# Mutating an antibody against an archaeal gamma-glutamylcyclotransferase

The surface this antibody covered was a stretch of beta strands and neighbouring loops, where arginines and acidic residues lay among aromatic side chains and prolines. It belonged to a gamma-glutamylcyclotransferase from the TACK group of archaea.

Target: MSRREHAVLEGFRLEFNKISSQNPREGYANIVRDPESVVEGILYEIEESDLRKLDKFKGYPSHYRRTRVYVKLDNGERVEAITYIAQPEKVKSGLRPSKEYLSHLLRGSDLLSKEYCEKLKRIPTL

Starting antibody Fv: VH: EVQLQQSGAELVRAGSSVKMSCKASGYTYTHDYLNWVKQRPGQGLEWIGYIDTDKGVAKYNEKFKGKTTLTVDKSSSTAYMQLRSLTSEDSAVYFCARASSLTADNEMDYWGQGTTLTVSS VL: DIQMTQTTSSLSASLGDRVTISCRASQDIINYLNWYQQKPDGTVKLLIYYASILQSGVPSRFSGSGSGTDYSLTISNLEQEDIATYFCQQLLNFPYTFGGGTKLEIK

Predicted complex (target, then binder):
């Protein structure tokens, strides 16, 4: 990965509603269409071999699928990016992330706004 | 399989109100935006708004904000559109159309058959 | 509001033809564009979403292309069942506006 920039995905909301095959109460990160919300994230530039590794880690295509979205950079530029979205049949309400999983996400949140990071810290965990 | 069944044709007097329905079948619905679309005879399609079927919260095209009210009854998987102060300009076919919040593109992938409204003077 | 323009309101073609229907947005909609088919009986069906992705169950003779403000729907090898009116719709900003439609007829 050679590029690492703060980016905003408009029209989506972060949820933890992707099922775990190991723990029926645990949810993993997913994005849900919500025209009035945003998701903050980090835009990476990766090689094709790294994408194959991400696919395997995400359980593509059975758990997640790839989709194209436009993200907005701090300079106002809009860039097309690939992201993962959970397969609809892998989504369930009432799930929560583990404390360990959420802490891993927060360690990678150094470029996110303070307000968004505080929002993430308030997410209920198992 | 997703199916949307709309209520039957309506013939109503100008000045009155009408309430039409859109019932989902084949599943208990969560994670949808149910859109409503107007088509006047011989004319194109006009987006009225949608309702979040989980939260019961609607978003309207400003053009229709004083004309329409969108509601949903989650227990029966039925959405409703009420039109008030009817005029001949409200005579049209009205469609409901589903968009899943679990997809990236807000695709309206399932449409009801339409409800024909005729407003008489 | 984003205006969607389909300049051709009616189009005549022969069976087996390749037909292209155009749609122009009043601003860049970054591929947030759908194509719909409305049959003569009034039924409406999604064909293409995100400008170029074919909806499940739609014949492969349908394709979408374009970017920015200019988009197209192409039907290769026109069949009798393709007689319909075709609408584009932008889904970038509220209100989610439609083009005026293009009615396809057989010569």
């Amino acid at each position: 990965m050679s590029r690492r920039e703060h980016a905003v995905l408009e029209g989506f909301r972060l949820e933890f509603n992707k099922i775990s095959s190991q723990n029926p109460r645990e949810g993993y990160a997913n994005i849900v269409r919500d025209p009035e919300s945003v998701v903050e994230g980090i835009l990476y530039e990766i090689e094709e071999s790294d994408l194959r590794k991400l696919d395997k880690f995400k359980g593509y295509p059975s758990h997640y699928r790839r989709t194209r979205v436009y993200v907005k950079l701090d300079n106002g530029e809009r860039v097309e990016a690939i992201t993962y979205i959970a397969q609809p049949e892998k989504v369930k309400s009432g799930l929560r992330p583990s404390k360990e999983y959420l802490s891993h996400l927060l360690r990678g949140s150094d470029l996110l706004s303070k307000e968004y990071c505080e929002k993430l810290k308030r997410i209920p965990t198992l | 399989e997703v199916q949307l069944q709309q209520s039957g044709a309506e013939l109503v007097r100008a000045g009155s109100s009408v309430k039409m329905s859109c019932k989902a079948s084949g599943y208990t619905y969560t994670h949808d935006y149910l859109n409503w679309v107007k088509q006047r005879p011989g004319q194109g399609l006009e987006w009225i708004g949608y309702i979040d079927t989980d939260k019961g919260v609607a978003k309207y095209n400003e053009k229709f904000k004083g004309k329409t009210t969108l509601t949903v009854d989650k227990s029966s998987s039925t959405a409703y559109m009420q039109l008030r102060s009817l005029t001949s300009e409200d005579s049209a076919v009205y469609f409901c159309a589903r968009a899943s919040s679990l997809t990236a593109d807000n695709e309206m992938d399932y449409w009801g058959q339409g409800t024909t409204l005729t407003v008489s003077s | 509001d984003i205006q969607m323009t389909q300049t051709t309101s009616s189009l005549s073609a022969s069976l087996g033809d390749r037909v292209t229907i155009s749609c122009r947005a009043s601003q860049d909609i970054i591929n947030y564009l759908n194509w719909y088919q409305q049959k003569p009986d009034g039924t409406v069906k999604l064909l293409i979403y995100y400008a170029s992705i074919l909806q499940s169950g739609v014949p492969s003779r349908f394709s979408g292309s374009g970017s920015g403000t200019d988009y197209s729907l192409t039907i290769s090898n026109l069949e009798q069942e393709d007689i319909a009116t075709y609408f584009c719709q932008q889904l970038l900003n509220f209100p989610y506006t439609f083009g005026g439609g293009t009615k396809l007829e057989i010569k």

HC and LC mark the antibody's heavy and light chains, and residues without either label belong to the target. Numbering runs sequentially along each chain. All structures and outcomes were computed, with each effect judged by comparing predicted interfaces, and nothing was measured. Each trial mutated the best design so far, called the reference.

## Trial 1: LC L91S and N93E

Both mutations fell in CDR-L3, where LC L91 grazed R33 and LC N93 had no steady partner. Predicted target engagement was greatly reduced, and the starting design remained the reference.

The variant had no reliable pose. Trading a hydrophobic residue for a small polar one and adding a charge may have unsettled the loop, but the sparse original contacts did not explain the loss.

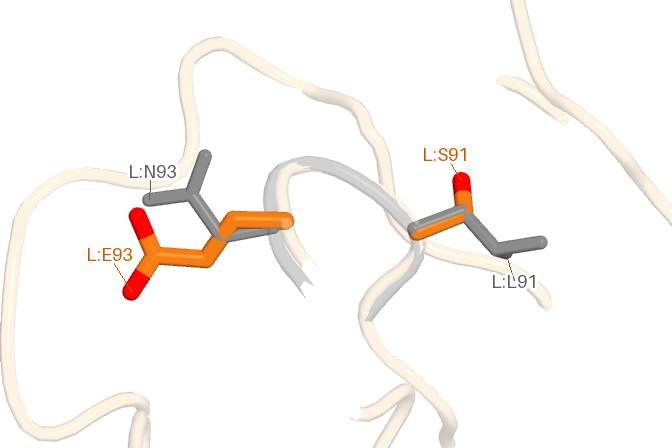
LC L91S and N93E on the earlier pose, with old side chains gray and new ones orange; target residues, blue in these close-ups, are too distant to appear. In every panel, a dashed line is a polar contact in that particular model; the text follows the consensus of the predictions, so the two can differ.

## Trial 2: HC N106W, LC I30L and N31D

HC N106 brushed R33, LC I30 packed against Y70 and R78, and LC N31 lightly touched Y70 and E80. With these mutations, predicted affinity rose, and the variant became the reference.

HC W106 lay against R33 and P35, plausibly because a broad aromatic ring suits both arginine and proline. LC L30 kept the isoleucine's partners. LC D31 packed on Y70 and hydrogen-bonded to it, despite sitting near the like-charged E80. No mutation could be credited alone.

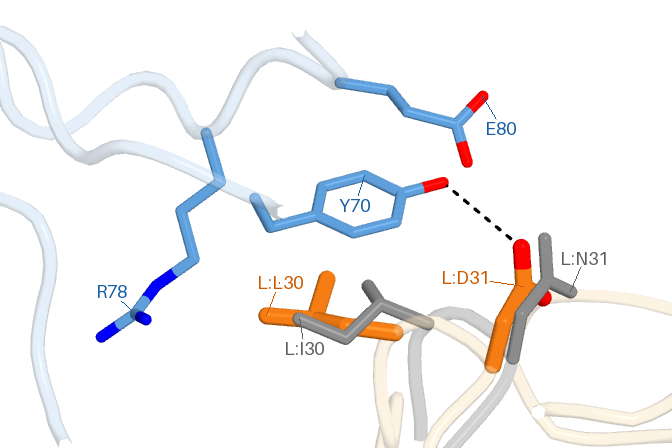
LC I30L and N31D beside target Y70, R78 and E80.

## Trial 3: HC Y33E, LC L91V and F94L

HC Y33 hydrogen-bonded to the R33 backbone and packed on P35, as LC F94 also did. LC L91 only skimmed R33. The computed verdict was strongly destabilizing for binding, so the reference stood.

No dependable pose emerged. Two aromatic rings had left P35 at once, and the new glutamate would have sat near the acidic D34. Either change could have hurt.

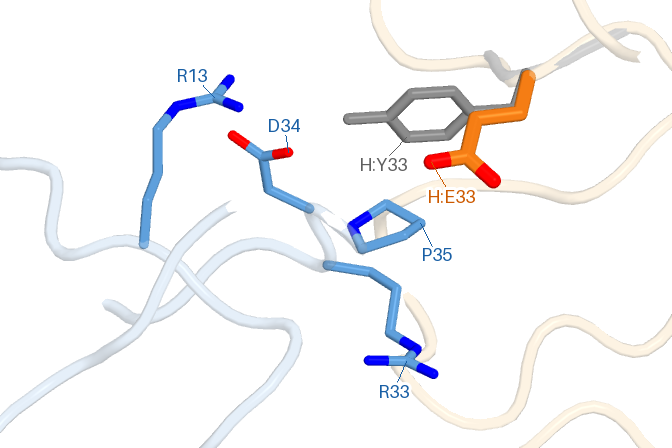
HC Y33E on the earlier pose, with target R13, R33, D34 and P35.

## Trial 4: HC Y33R and L102I

HC Y33 met the R33 backbone and P35, while HC L102 rested on P88 and V91. Carrying these mutations, the antibody was predicted to bind far worse than the reference, and both were dropped.

Its placement was uncertain. Variants with either charge at HC position 33 had now fared badly, suggesting that the tyrosine itself mattered, although the branched isoleucine might also have disturbed CDR-H3.

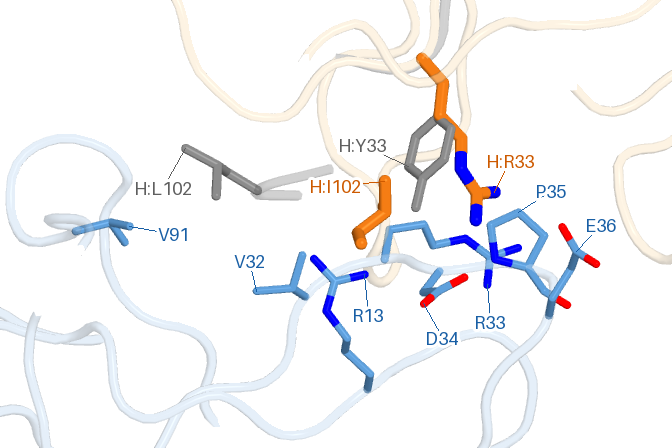
HC Y33R and L102I on the earlier pose, near target R13, R33, P35 and V91.

## Trial 5: LC L91S and N93E

This pair was applied to the reference from trial 2, where LC L91 still grazed R33 and LC N93 lacked a steady contact. Predicted affinity went up, making this the new reference.

The pose shifted. The backbones of LC S91 and HC A104 hydrogen-bonded to R33, HC A104 traded T67 for I85, and HC D105 formed a salt bridge with R65. HC S101 lost its backbone bond with R33, while HC K55 moved away from the like-charged R13. LC E93 found no steady partner.

The contrast with trial 1 showed how much background mattered. Perhaps the contacts gained in trial 2 held the antibody in place while the smaller serine let it resettle around R33.

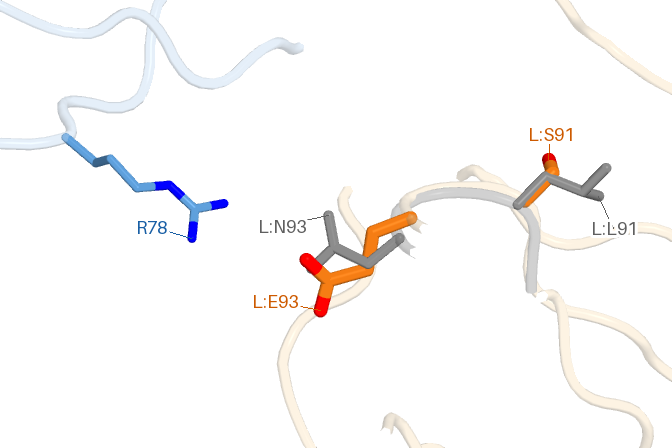
LC L91S and N93E near target R78, with the old antibody laid onto the new pose.

## Trial 6: LC Y32F

LC Y32 packed on R33 and hydrogen-bonded to T67 and the R68 backbone. Removing its hydroxyl improved predicted engagement, and the mutation was kept.

LC F32 packed on T67. Elsewhere, HC Y33 regained its bond to the R33 backbone and the HC L102 backbone bonded to N17, while contacts from LC L30 to E80 and LC I53 to R65 disappeared. The hydroxyl may have held the antibody in a position that suited the heavy chain less well.

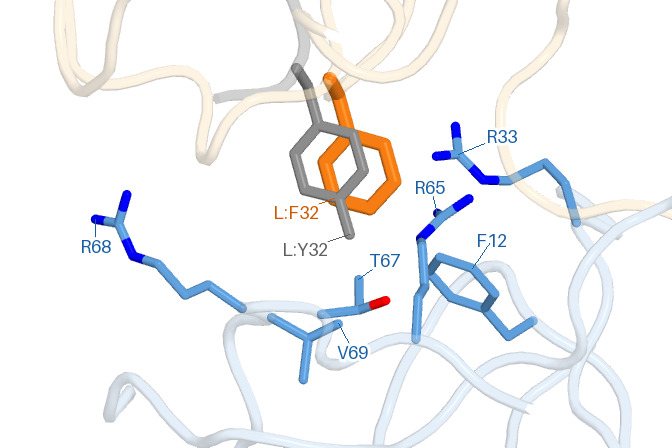
LC Y32F among target R33, R65, T67 and R68.

## Trial 7: HC A58S and LC Y96W

HC A58 had no steady target contact, and LC Y96 hydrogen-bonded to R33. With both replaced, modelled affinity rose, and the pair joined the reference.

HC S58 remained without a partner, LC W96 only brushed R33, and HC V57 began packing on E36. A small adjustment of CDR-H2 might have helped, but the contacts offered no clear explanation.

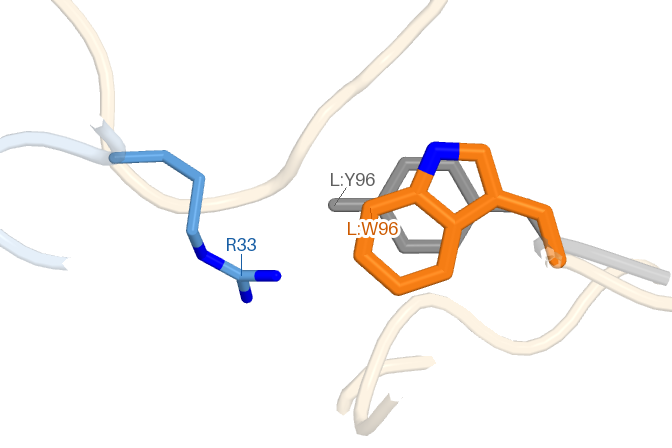
LC Y96W next to target R33.

## Trial 8: LC L30D and W96Y

LC L30 lay across R68, V69 and Y70, while LC W96 lightly touched R33. The pair was predicted to destabilize binding severely and was discarded.

No convincing pose was found. Earlier references had accommodated LC Y96, so suspicion fell on the aspartate, which replaced hydrophobic packing with a negative charge near E80.

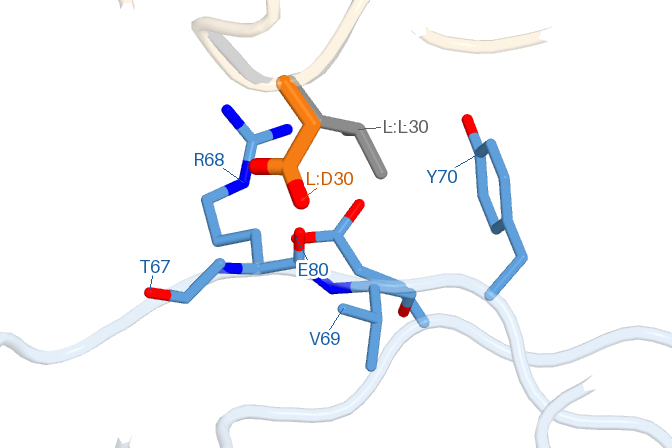
LC L30D on the earlier pose, with target R68, V69, Y70 and E80.

## Trial 9: HC Y33E and Y50R

Both tyrosines packed on P35, and HC Y33 also bonded to the R33 backbone. This variant was expected to bind much more weakly than the reference, which stayed in place.

The pose was unreliable. As in trial 3, P35 had lost aromatic partners, and charged side chains were probably poor substitutes against its nonpolar ring.

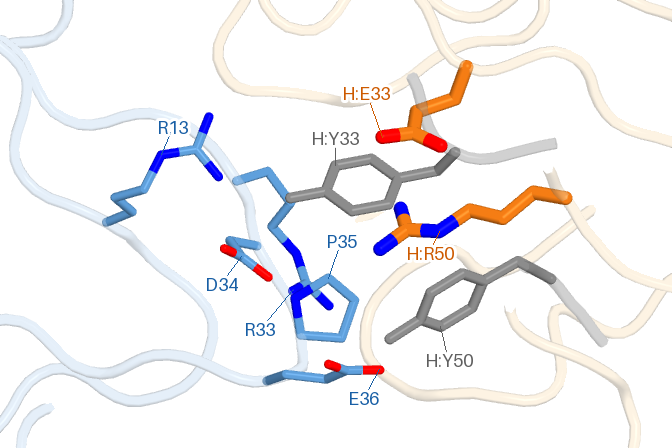
HC Y33E and Y50R around target R33, D34, P35 and E36.

## Trial 10: LC L92P and E93T

LC L92 grazed R33 and Y70, and LC E93 brushed R78. Predicted affinity went down, so neither mutation was kept.

LC P92 still skimmed R33, but LC T93 had no steady contact. HC T103 gained packing on P88, and LC D31 a salt bridge with R68. However, HC Y50 left P35, HC V57 left E36, and HC S101 lost a backbone bond to R13. Proline may have reshaped CDR-L3 enough to tilt the heavy chain away.

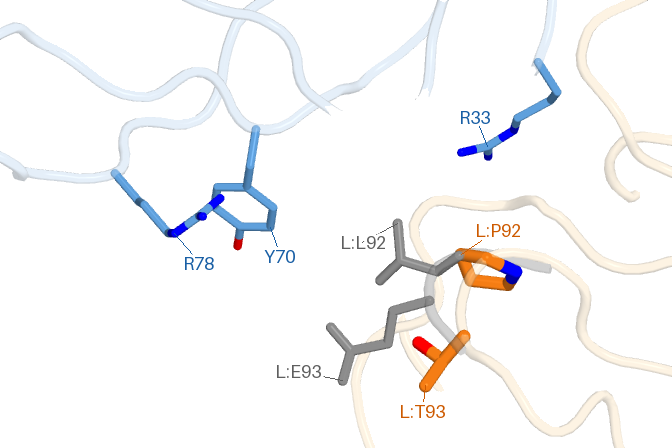
LC L92P and E93T with target R33, Y70 and R78.

## Trial 11: HC Y50K, V57T and A104G

HC Y50 packed on P35 and HC V57 on E36. HC A104 touched I85 and bonded to R33 through its backbone. Computed engagement dropped sharply, leaving the reference unchanged.

The variant could not be placed with confidence. Losing a ring beside P35 was one plausible cause. Glycine also removed the methyl group facing I85 and may have loosened CDR-H3.

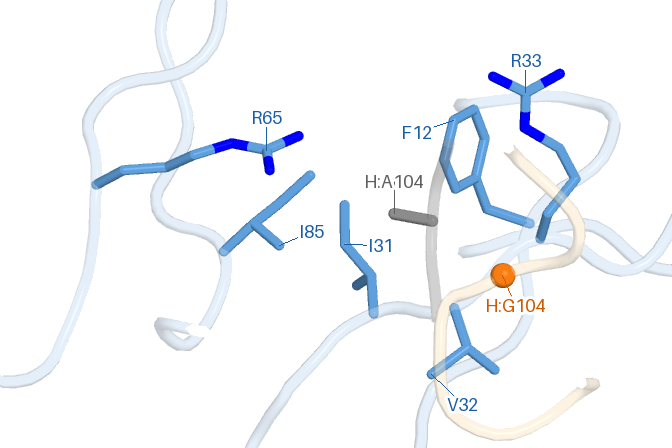
HC A104G on the earlier pose, near target F12, R33, R65 and I85.

## Trial 12: HC L102N, A104P and LC F94Y

HC L102 packed on S93 and made a backbone bond to N17. HC A104 met R33 and I85, and LC F94 rested on P35. With these mutations, predicted affinity fell steeply, and the reference held.

There was no trustworthy pose. Proline restricts the backbone and might have distorted the segment bonded to R33, though the other mutations could have contributed.

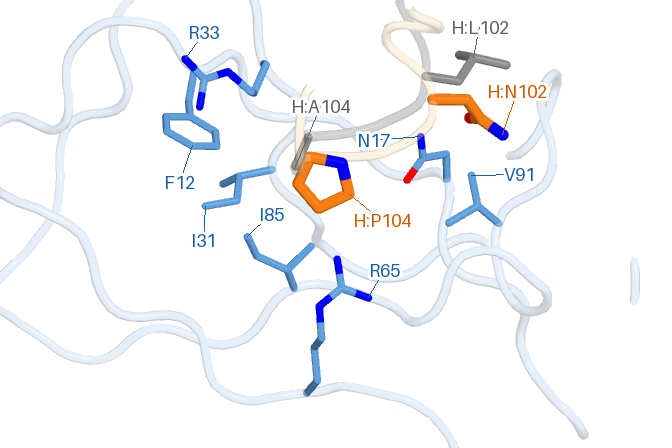
HC L102N and A104P amid target N17, R33, I85 and V91.

## Trial 13: HC S101Q and LC L30E

The HC S101 backbone bonded to R13, and LC L30 covered R68, V69 and Y70. The prediction was strongly unfavorable for binding, and the pair was set aside.

HC Q101 only grazed R13 and V32, while LC E30 packed on Y70 alone. LC D31 gained a salt bridge with R68 and LC F32 packed on R33, but HC Y33 and Y50 both left P35, and HC V57 left E36. Together with trial 8, this suggested that acidic residues suited LC position 30 poorly.

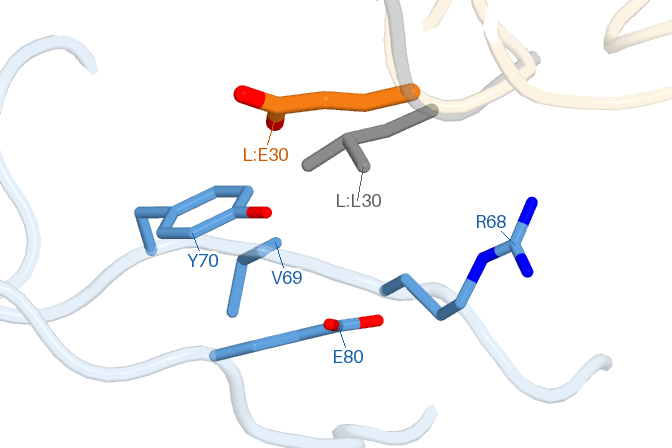
LC L30E beside target R68, V69, Y70 and E80.

## Trial 14: HC A104Q and D105N

HC A104 contacted R33 and I85, and HC D105 formed the salt bridge with R65. Carrying these mutations, the antibody was predicted to bind far worse, and the reference was retained.

No pose was well supported. Glutamine may have crowded the space beside I85, and neutral asparagine could not supply a salt bridge.

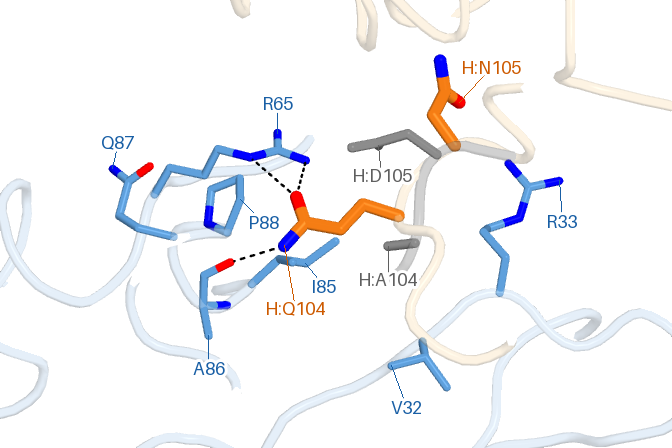
HC A104Q and D105N near target R33, R65, I85 and P88.

## The resulting design

The best design came from trial 7. It carried HC A58S and N106W with LC I30L, N31D, Y32F, L91S, N93E and Y96W. Its interface was confidently modelled, and its predicted binding was far better than the starting antibody's.

Final Fv: VH: EVQLQQSGAELVRAGSSVKMSCKASGYTYTHDYLNWVKQRPGQGLEWIGYIDTDKGVSKYNEKFKGKTTLTVDKSSSTAYMQLRSLTSEDSAVYFCARASSLTADWEMDYWGQGTTLTVSS VL: DIQMTQTTSSLSASLGDRVTISCRASQDILDFLNWYQQKPDGTVKLLIYYASILQSGVPSRFSGSGSGTDYSLTISNLEQEDIATYFCQQSLEFPWTFGGGTKLEIK

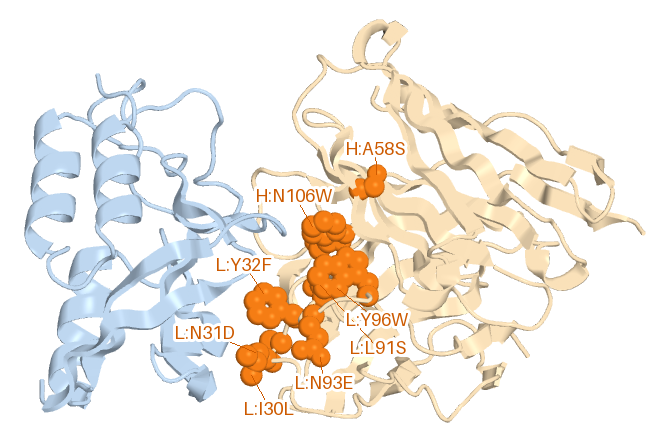
The final complex, with the target pale blue, the antibody pale orange and side chains that differ from the start as orange spheres.

## What this target wants

The predictions favored aromatic rings around P35, supplied by HC Y33, Y50 and W106 and LC F94. Nearby, R33 made hydrogen bonds with the HC Y33 side chain and the backbones of HC T103, HC A104 and LC S91. CDR-H3 appeared best served by a small alanine at 104 against I85 and an aspartate at 105 facing R65, with backbone bonds from HC S101 and L102 reaching R13 and N17.

Along the strand from T67 to Y70, the models favored hydrophobic packing by LC L30 and F32, with LC D28 pairing with R68. Phenylalanine over tyrosine at LC position 32 was the only preference tested in isolation.

The predictions argued against charges in place of the tyrosines on P35, acidic residues at LC position 30, and glycine, proline or glutamine at HC position 104. Proline at LC position 92 and neutralizing HC D105 also looked risky. Each of these warnings came from combined mutations and could depend on the surrounding design.